# Nanobody replacements on the SIRV coat protein

The surface that this nanobody covers on the SIRV coat protein is largely helical, with small and aromatic side chains lying beside positively charged ones. Every structure and outcome below is computed, and none has been confirmed by experiment.

Target sequence: MQTNVPKFTAVAEQVSAVLSQYGITGPNRAIYQGFGLKVARALNRLGGGPALVNMINGLKAYYISAFNANPTVLDAVTDIITGSPTGYVSGGSGHHHHHH

Starting nanobody: QVQLVETGGGLVQAGGSLRLSCAASGRTSSIYFMAWFRQAPGTEREFVALISKNEGAGYADSVKGRFVISRDNDKNMAYLQMNSLKSEDTAIYYCGAIVDPSMDADDLMDQINYWGQGTQVTVSS

This is the structural model for those sequences.
Amino acid sequence: MQTNVPKFTAVAEQVSAVLSQYGITGPNRAIYQGFGLKVARALNRLGGGPALVNMINGLKAYYISAFNANPTVLDAVTDIITGSPTGYVSGGSGHHHHHH
Amino acid sequence: QVQLVETGGGLVQAGGSLRLSCAASGRTSSIYFMAWFRQAPGTEREFVALISKNEGAGYADSVKGRFVISRDNDKNMAYLQMNSLKSEDTAIYYCGAIVDPSMDADDLMDQINYWGQGTQVTVSS
Repeated sequence: MQTNVPKFTAVAEQVSAVLSQYGITGPNRAIYQGFGLKVARALNRLGGGPALVNMINGLKAYYISAFNANPTVLDAVTDIITGSPTGYVSGGSGHHHHHH
Repeated sequence: QVQLVETGGGLVQAGGSLRLSCAASGRTSSIYFMAWFRQAPGTEREFVALISKNEGAGYADSVKGRFVISRDNDKNMAYLQMNSLKSEDTAIYYCGAIVDPSMDADDLMDQINYWGQGTQVTVSS
């Protein structure tokens, strides 16, 4: 049952790097860490394709709508998580997915 | 109990505009989010736009800059203004409501407590 979801520490480190790049500090960091974990779980469960795109679109909209999250930061978090483990699967470069 | 009724669908030429309305009735004070999803034949229902009771709004990438979600809490209405319509926007559009949002849920669609019956939007070339 174990999934392709990156370990919590790997996801947390990837997200933290993005947050530092964008100057995100304090309790707002937890919002983006939560988002990143959900993106990683979605990637593991769905692998890619239109279903993953749809779920991530909903997650981004949720975080923007509920917490006024910065869309650029959400995009960057998404890219580092999906690009690192499955980057070859997006934008027609790989054999599964599309996000790049 | 909440009931949702969508109106405003129809046939429109590519490049045109259309405004959808969703009227909520019943225990409407419990609604935190109102959302629009859409479904084309042979596909799964896909997310379009979401708006909170505080009017924070979010959109699917495919509609950003063309669609605008809004709501009128006094009238218990949500609206979807659709501009620069394309043939790929053709679908049945569904209004959804979330009463008790959860940070633990991964899929927004699973959080929808109430759905409307949908309204058809057809964009001709």

Numbering runs sequentially along each chain and follows no antibody scheme. At the start, the binder's framework, CDR1 and CDR2 cover the target from Asn54 to Ala66, while CDR3 reaches target Lys38, Arg41 and the aromatic residues around Tyr62. Each mutant is compared with the parent sequence, the best design up to that point.

## 1. L50M

Status of L50M: predicted affinity is diminished versus the parent sequence. In CDR2, Leu50 rests against target Ala61, Tyr62 and Ser65. Methionine is also hydrophobic but is unbranched and more flexible, so it may fill this space less well. The mutant cannot be placed reliably on the target, leaving its contacts unknown.

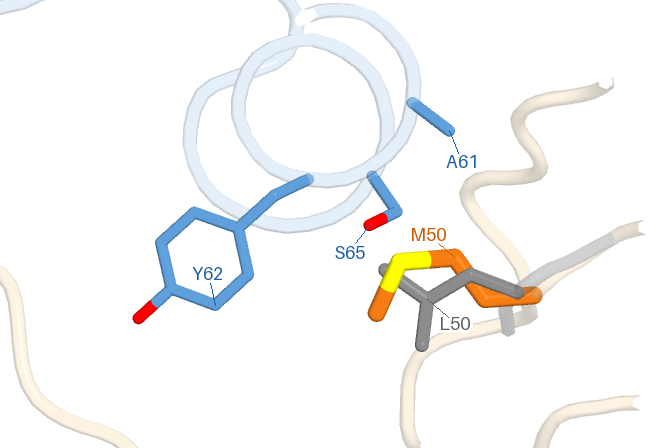
L50M beside target Ala61, Tyr62 and Ser65, with the old side chain gray, the new one orange and target residues blue. Each close-up shows one of several predicted models, with close polar atoms joined by dashes; the discussion ignores those that don't recur across predictions.

## 2. L50P

The likely effect of L50P is that binding gets much weaker. No dependable binding geometry emerges. Proline lacks both leucine's reach toward target Ala61, Tyr62 and Ser65 and a backbone NH, so it may cost packing and distort the binder's strand.

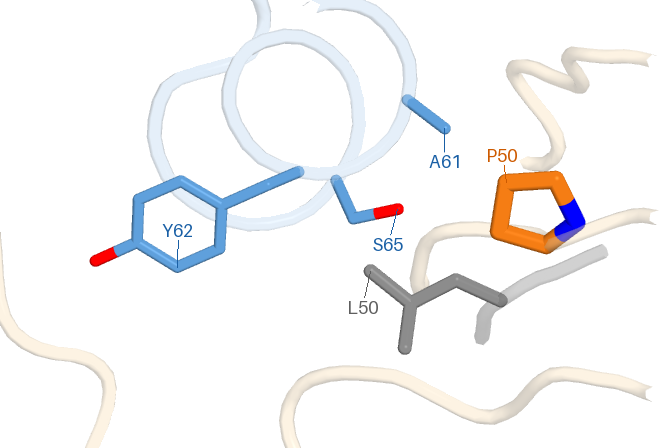
L50P near target Ala61, Tyr62 and Ser65.

## 3. S52L and D104Q

Upon S52L and D104Q, the complex is predicted to form far less readily. Ser52 in CDR2 makes a backbone hydrogen bond to target Ser65, and Asp104 in CDR3 grazes target Lys38 and Arg41. Leucine could crowd the helix, while glutamine removes a negative charge near two positive ones. The mutant's placement is uncertain, and the two effects cannot be separated.

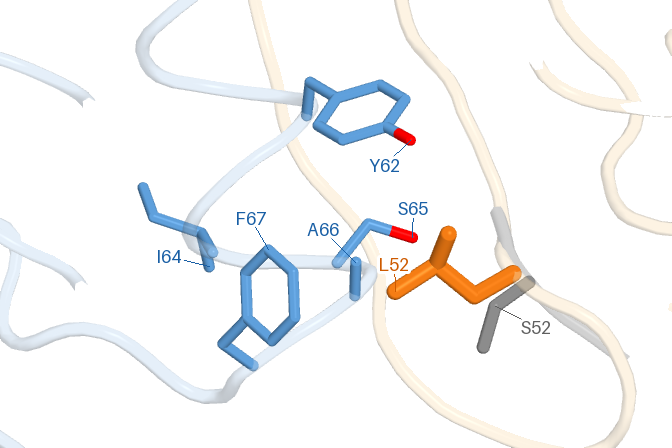
S52L laid onto the earlier design's pose, near target Ile64, Ser65 and Ala66.

## 4. A57S and G58A

It would seem that A57S with G58A leaves predicted affinity much lower. In CDR2, Ala57 only brushes target Ile64 and Ser65, and Gly58 brushes target Ala61 and Ser65. Such light contacts do not explain the loss, and the mutant has no reliable pose. Slightly larger residues might disturb the loop's shape.

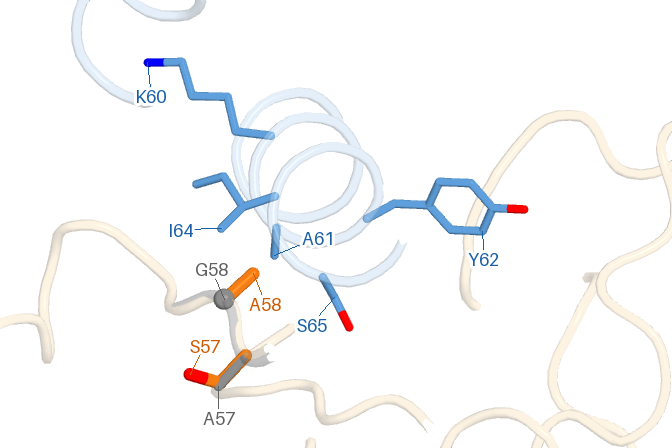
A57S and G58A laid onto the earlier design's pose, near target Ala61, Ile64 and Ser65.

## 5. L50R

Per the model, L50R probably lowers affinity sharply. Arginine puts a long, charged side chain where leucine meets the uncharged target residues Ala61, Tyr62 and Ser65. Poor fit and the cost of burying a charge are plausible causes, though no trustworthy complex is available to check.

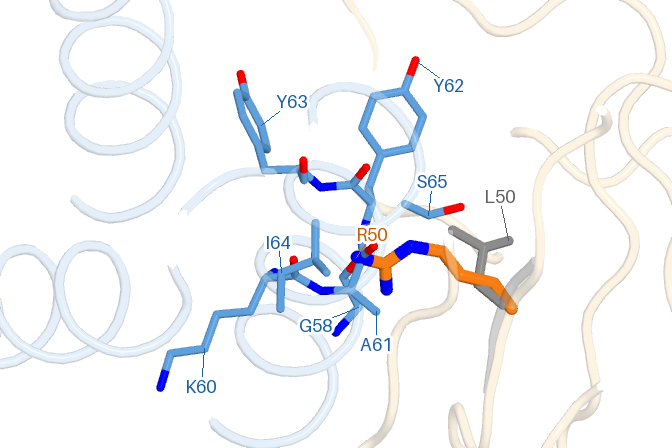
L50R laid onto the earlier design's pose, near target Ala61, Tyr62 and Ser65.

## 6. L50V and I51L

Status of L50V with I51L: computed affinity is greatly diminished. Valine is shorter than Leu50 and may fall short of target Ala61 and Tyr62. The neighboring Ile51 makes only glancing contact with target Ser65, but could help shape CDR2. With the binding mode unresolved, either replacement may be responsible.

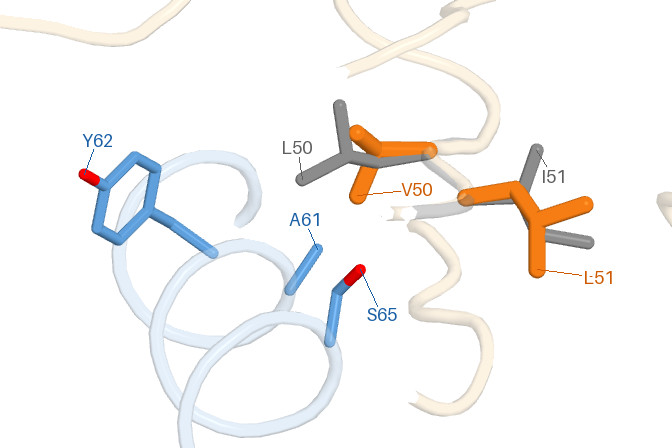
L50V and I51L laid onto the earlier design's pose, near target Ala61, Tyr62 and Ser65.

## 7. Q111Y

The likely effect of Q111Y is that binding gets stronger. Gln111 in CDR3 hardly reaches target Tyr62, whereas the new tyrosine lies against it, plausibly because a broad ring offers more surface to an aromatic partner. Binder Pro101 also trades its packing against Tyr62 for a backbone hydrogen bond. Q111Y enters the parent sequence.

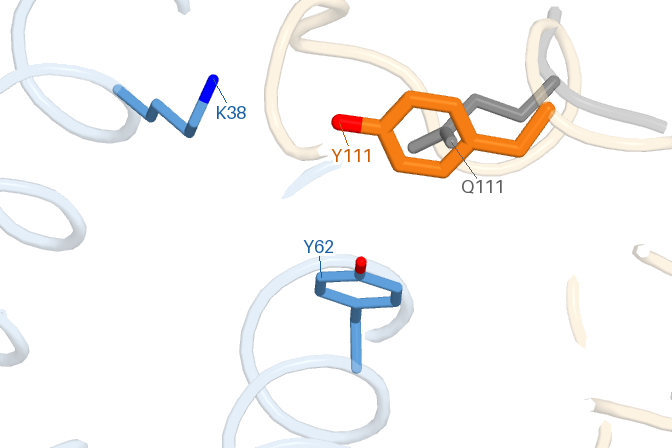
Q111Y with target Lys38 and Tyr62.

## 8. F33L and S102A

Upon F33L and S102A, the modelled complex forms less readily. Phe33 in CDR1 spans target Tyr62, Ser65 and Ala66, but leucine keeps only Tyr62. In CDR3, the backbone hydrogen bond from Ser102 to Tyr62 fades to a faint contact with alanine. Binder Ile98 gains packing against Tyr62, but this apparently does not compensate. Neither replacement can be blamed alone.

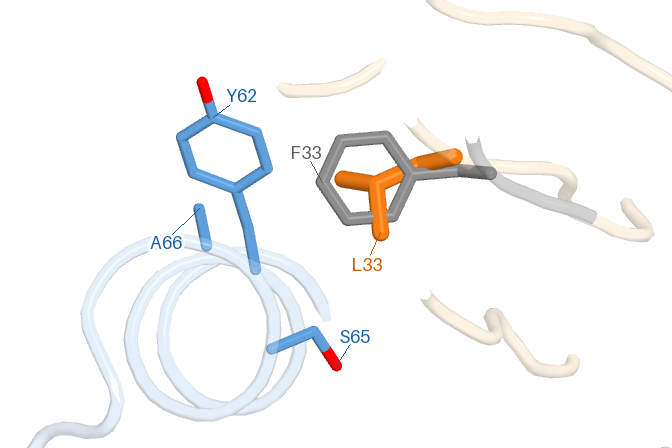
F33L with target Tyr62, Ser65 and Ala66.

## 9. A105W and L108V

It would seem that A105W with L108V leaves expected affinity far lower. In CDR3, Ala105 makes a backbone hydrogen bond to target Lys38, and Leu108 covers target Gly58 and Tyr62. Tryptophan may be too bulky, and valine too short to reach the surface that glycine leaves open. Both ideas are tentative because the mutant cannot be positioned with confidence.

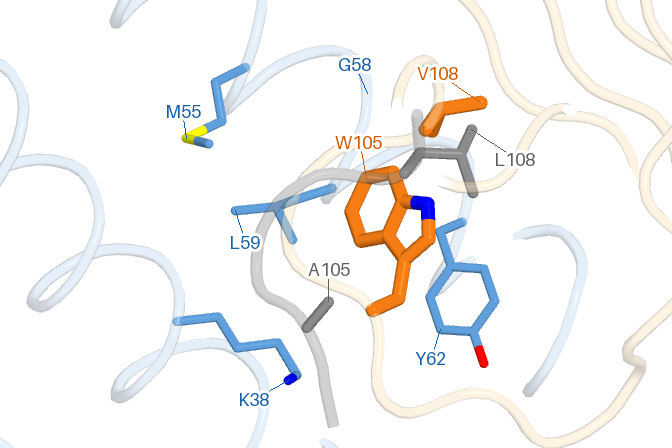
A105W and L108V near target Lys38, Gly58 and Tyr62.

## 10. F33I and Y59L

Per the model, F33I with Y59L probably boosts affinity substantially. Ile33 keeps phenylalanine's contacts with target Tyr62 and Ser65, though not Ala66. In CDR2, Tyr59 skims target Ala61, while Leu59 has no lasting contact.

Elsewhere, binder Tyr32 gains a hydrogen bond to the backbone of target Ser65, Asp61 gains one to target Asn57, and Ile98 meets Tyr62, although a few other contacts lapse. The compact isoleucine may let the loops settle differently, but this pair does not isolate its effect. Both replacements carry forward.

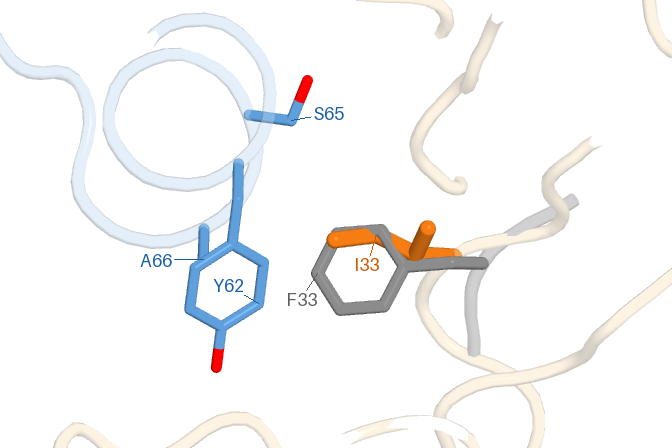
F33I with target Tyr62, Ser65 and Ala66.

## 11. P101Y

Status of P101Y: predicted affinity is greatly diminished. Pro101 in CDR3 sits against target Tyr62 and Ala66. Tyrosine keeps the Ala66 contact and makes a backbone hydrogen bond to Tyr62, and binder Asp104 gains a salt bridge to target Lys38. However, binder Ser102 loses its bond to Tyr62, and Met103 loses target Ile31 and Lys38. Proline's compact, rigid ring probably holds this loop in register.

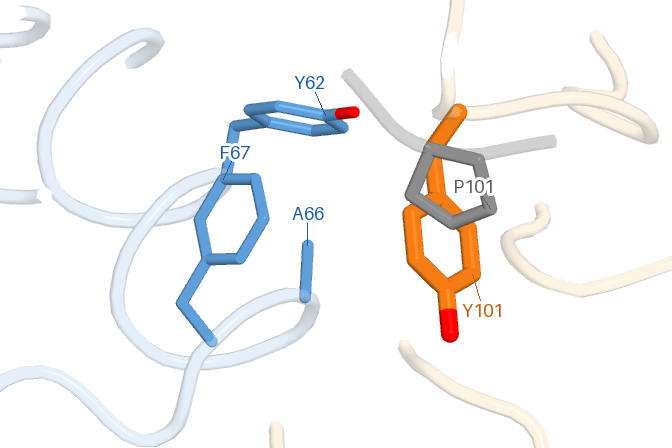
P101Y with target Tyr62, Ala66 and Phe67.

## 12. G56K

The likely effect of G56K is that binding gets neither stronger nor weaker. Gly56 in CDR2 now only grazes target Ser65, while lysine makes a backbone hydrogen bond to it and a hydrogen bond to target Asn68. Binder Tyr32 loses its bond to Ser65 and Pro101 loses its packing, which may cancel the gains. The parent sequence is unchanged.

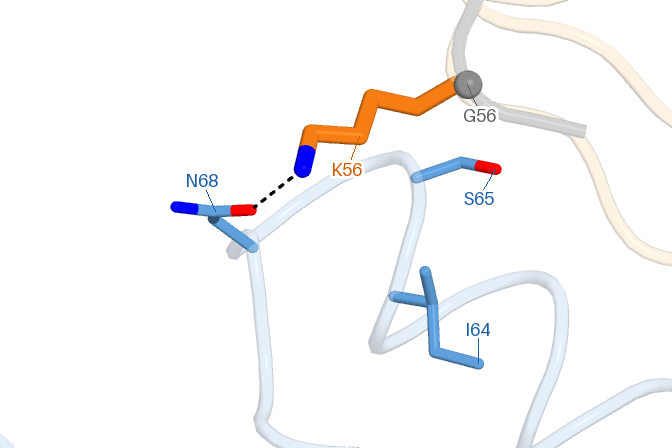
G56K with target Ile64, Ser65 and Asn68.

## 13. I98L and M103R

Upon I98L and M103R, the complex is expected to form much less readily. Leucine preserves the contact of CDR3 position 98 with target Tyr62. Met103 nestles against target Ile31, Tyr63 and Phe67 and makes a backbone hydrogen bond to Lys38, whereas arginine merely skims Tyr62. Binder Pro101 and Ser102 also lose contacts. A charge in this hydrophobic site is the likelier cause, though M103R is not tested alone.

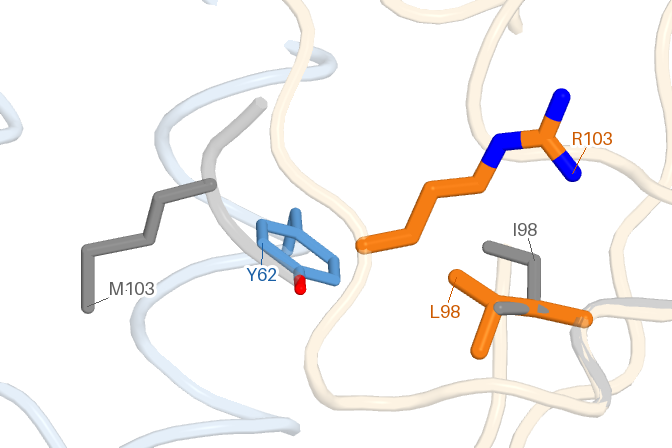
M103R and I98L near target Tyr62, with the old binder laid onto the new pose.

## 14. G56K and N113D

It would seem that G56K with N113D leaves predicted affinity higher. Lys56 again bonds to target Ser65 and Asn68, and binder Tyr32 again loses its bond to Ser65, but this time Pro101 keeps its packing. Position 113 in CDR3 has no persistent target contact as asparagine or aspartate. Since G56K alone is neutral, N113D appears to contribute, by itself or together with the lysine, through an effect that its contacts do not reveal. Both join the parent sequence.

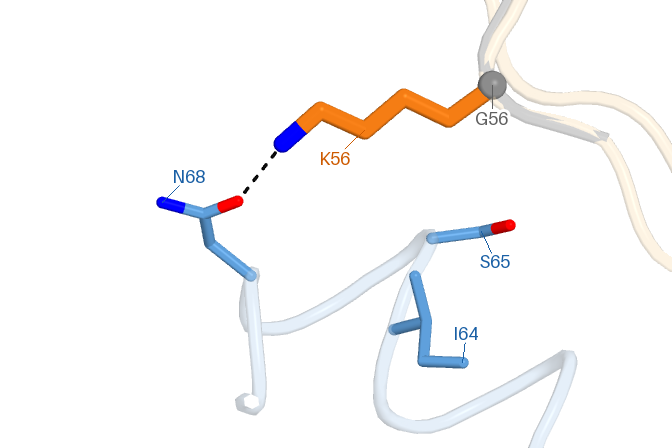
G56K near target Ile64, Ser65 and Asn68, with the old binder laid onto the new pose.

## 15. P101Y

Per the model, P101Y probably lowers affinity markedly in this parent sequence too. Pro101 now fits against target Tyr62, Ala66 and Phe67, and tyrosine exchanges all of this for a backbone hydrogen bond to Tyr62. Binder Met103 again loses target Ile31, and Ile33 loses Ala66, consistent with a displaced loop.

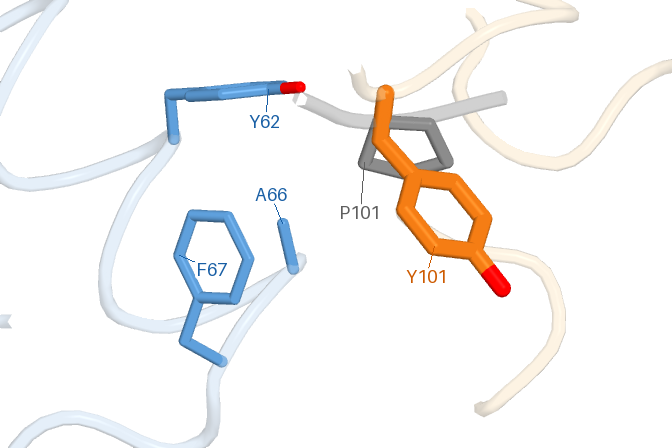
P101Y beside target Tyr62, Ala66 and Phe67.

## 16. K53R

Status of K53R: computed affinity is about the same as in the parent sequence. Neither side chain at this CDR2 position engages the target steadily, and both are positively charged, so the interface presumably changes little. Lys53 stays.

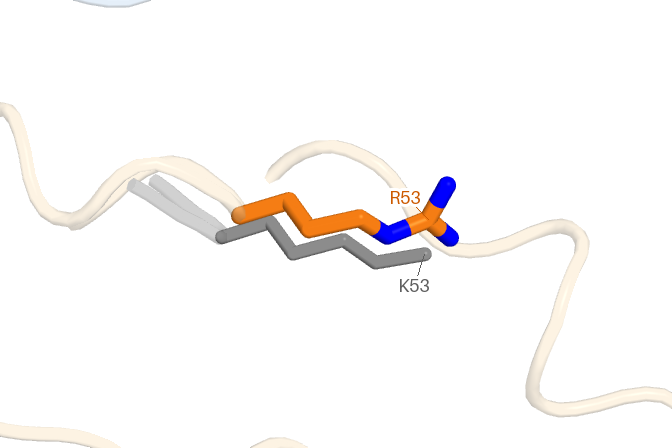
K53R, with no target residue close enough to be drawn.

## 17. P101Y and D107N

The likely effect of P101Y with D107N is that binding gets far weaker. Tyr101 retains only Ala66 among proline's target partners. Asp107 in CDR3 forms a salt bridge with target Arg45 and leans on Met55, while the neutral asparagine scarcely reaches either. Losing the charge pair plausibly hurts, but P101Y alone already causes a large predicted loss, so the share of D107N is unknown.

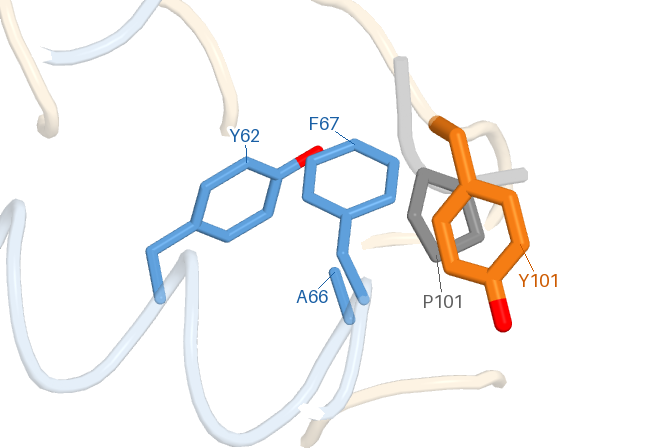
P101Y near target Tyr62, Ala66 and Phe67.

## 18. Y32L and S52T

Upon Y32L and S52T, the modelled complex forms far less readily. Tyr32 in CDR1 lightly touches target Ser65 and Ala66, and Ser52 sits directly against Ser65. No credible pose results. As with S52L, extra bulk at position 52 may crowd the helix, but both mutants carry a second replacement, and the loss of the Tyr32 ring could matter here.

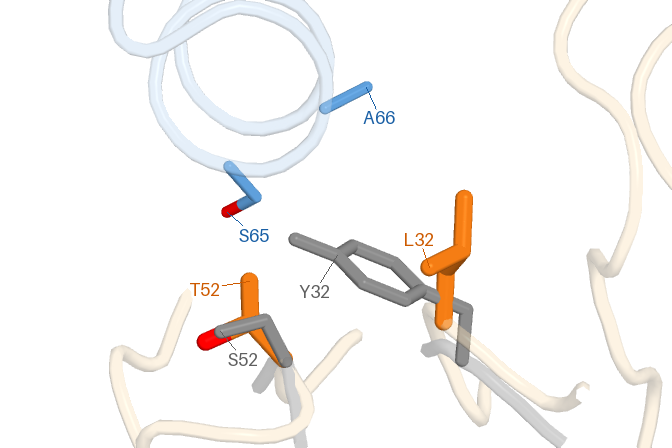
S52T and Y32L near target Ser65 and Ala66.

## 19. L59Y

It would seem that L59Y leaves predicted affinity about where it was. Leu59 makes no stable target contact, and the restored tyrosine only brushes target Asn57. This suggests that F33I supplied most of the gain in mutant 10, although the background has since changed. Leu59 stays.

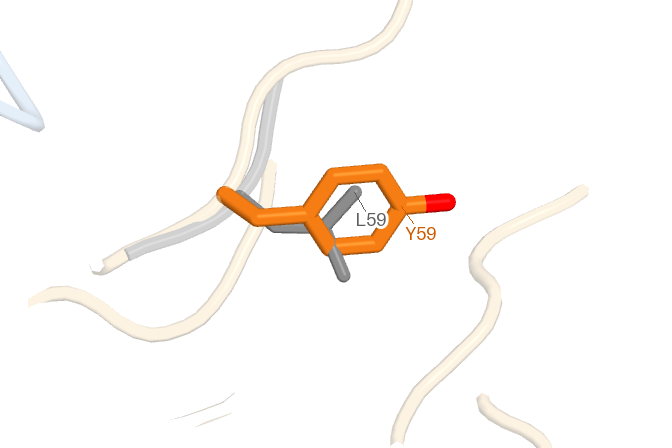
L59Y, with no target residue near enough to be drawn.

## The resulting design

The best design is mutant 14, which carries F33I, G56K, Y59L, Q111Y and N113D. It is predicted to bind far better than the starting nanobody, and its interface is modelled with confidence.

Final nanobody: QVQLVETGGGLVQAGGSLRLSCAASGRTSSIYIMAWFRQAPGTEREFVALISKNEKAGLADSVKGRFVISRDNDKNMAYLQMNSLKSEDTAIYYCGAIVDPSMDADDLMDYIDYWGQGTQVTVSS

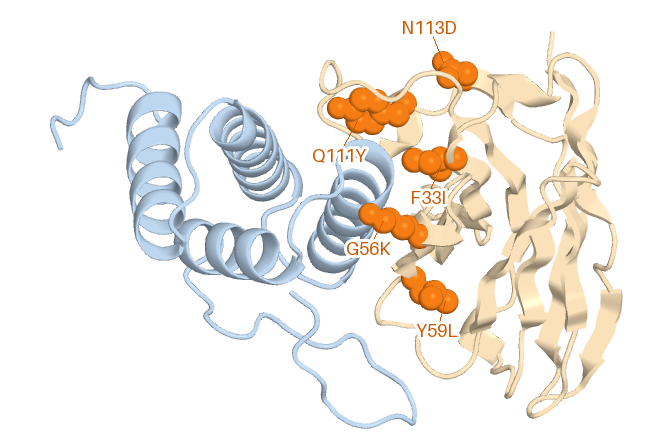
The whole final complex, with the target pale blue, the binder pale orange and the side chains that differ from the start as orange spheres.

## What this target wants from a binder

The predictions favor hydrophobic side chains of well-matched shape around target Tyr62, supplied by binder Ile33, Leu50, Ile98, Pro101, Leu108 and Tyr111. The clearest preferences are leucine at 50, proline at 101 and tyrosine over glutamine at 111, with less direct support for isoleucine at 33. Binder Met103 extends the nonpolar contact to target Ile31, Tyr63 and Phe67, and Phe47 covers target Asn57, Gly58 and Ala61.

Polar contacts surround this core. The acidic binder residues Asp106 and Asp107 pair with target Arg41 and Arg45, Asp61 bonds to target Asn57, and Lys56 bonds to target Ser65 and Asn68. That lysine is favored only in company with Asp113, so added hydrogen bonds do not guarantee a predicted gain.

The predictions argue against methionine, proline or arginine at binder position 50 and tyrosine at 101. Paired replacements also suggest avoiding a charge at 103, added bulk at 52, 57, 58 or 105, and shorter side chains at 50 or 108. Positions 53 and 59, which have little contact with the target, tolerate the alternatives tried.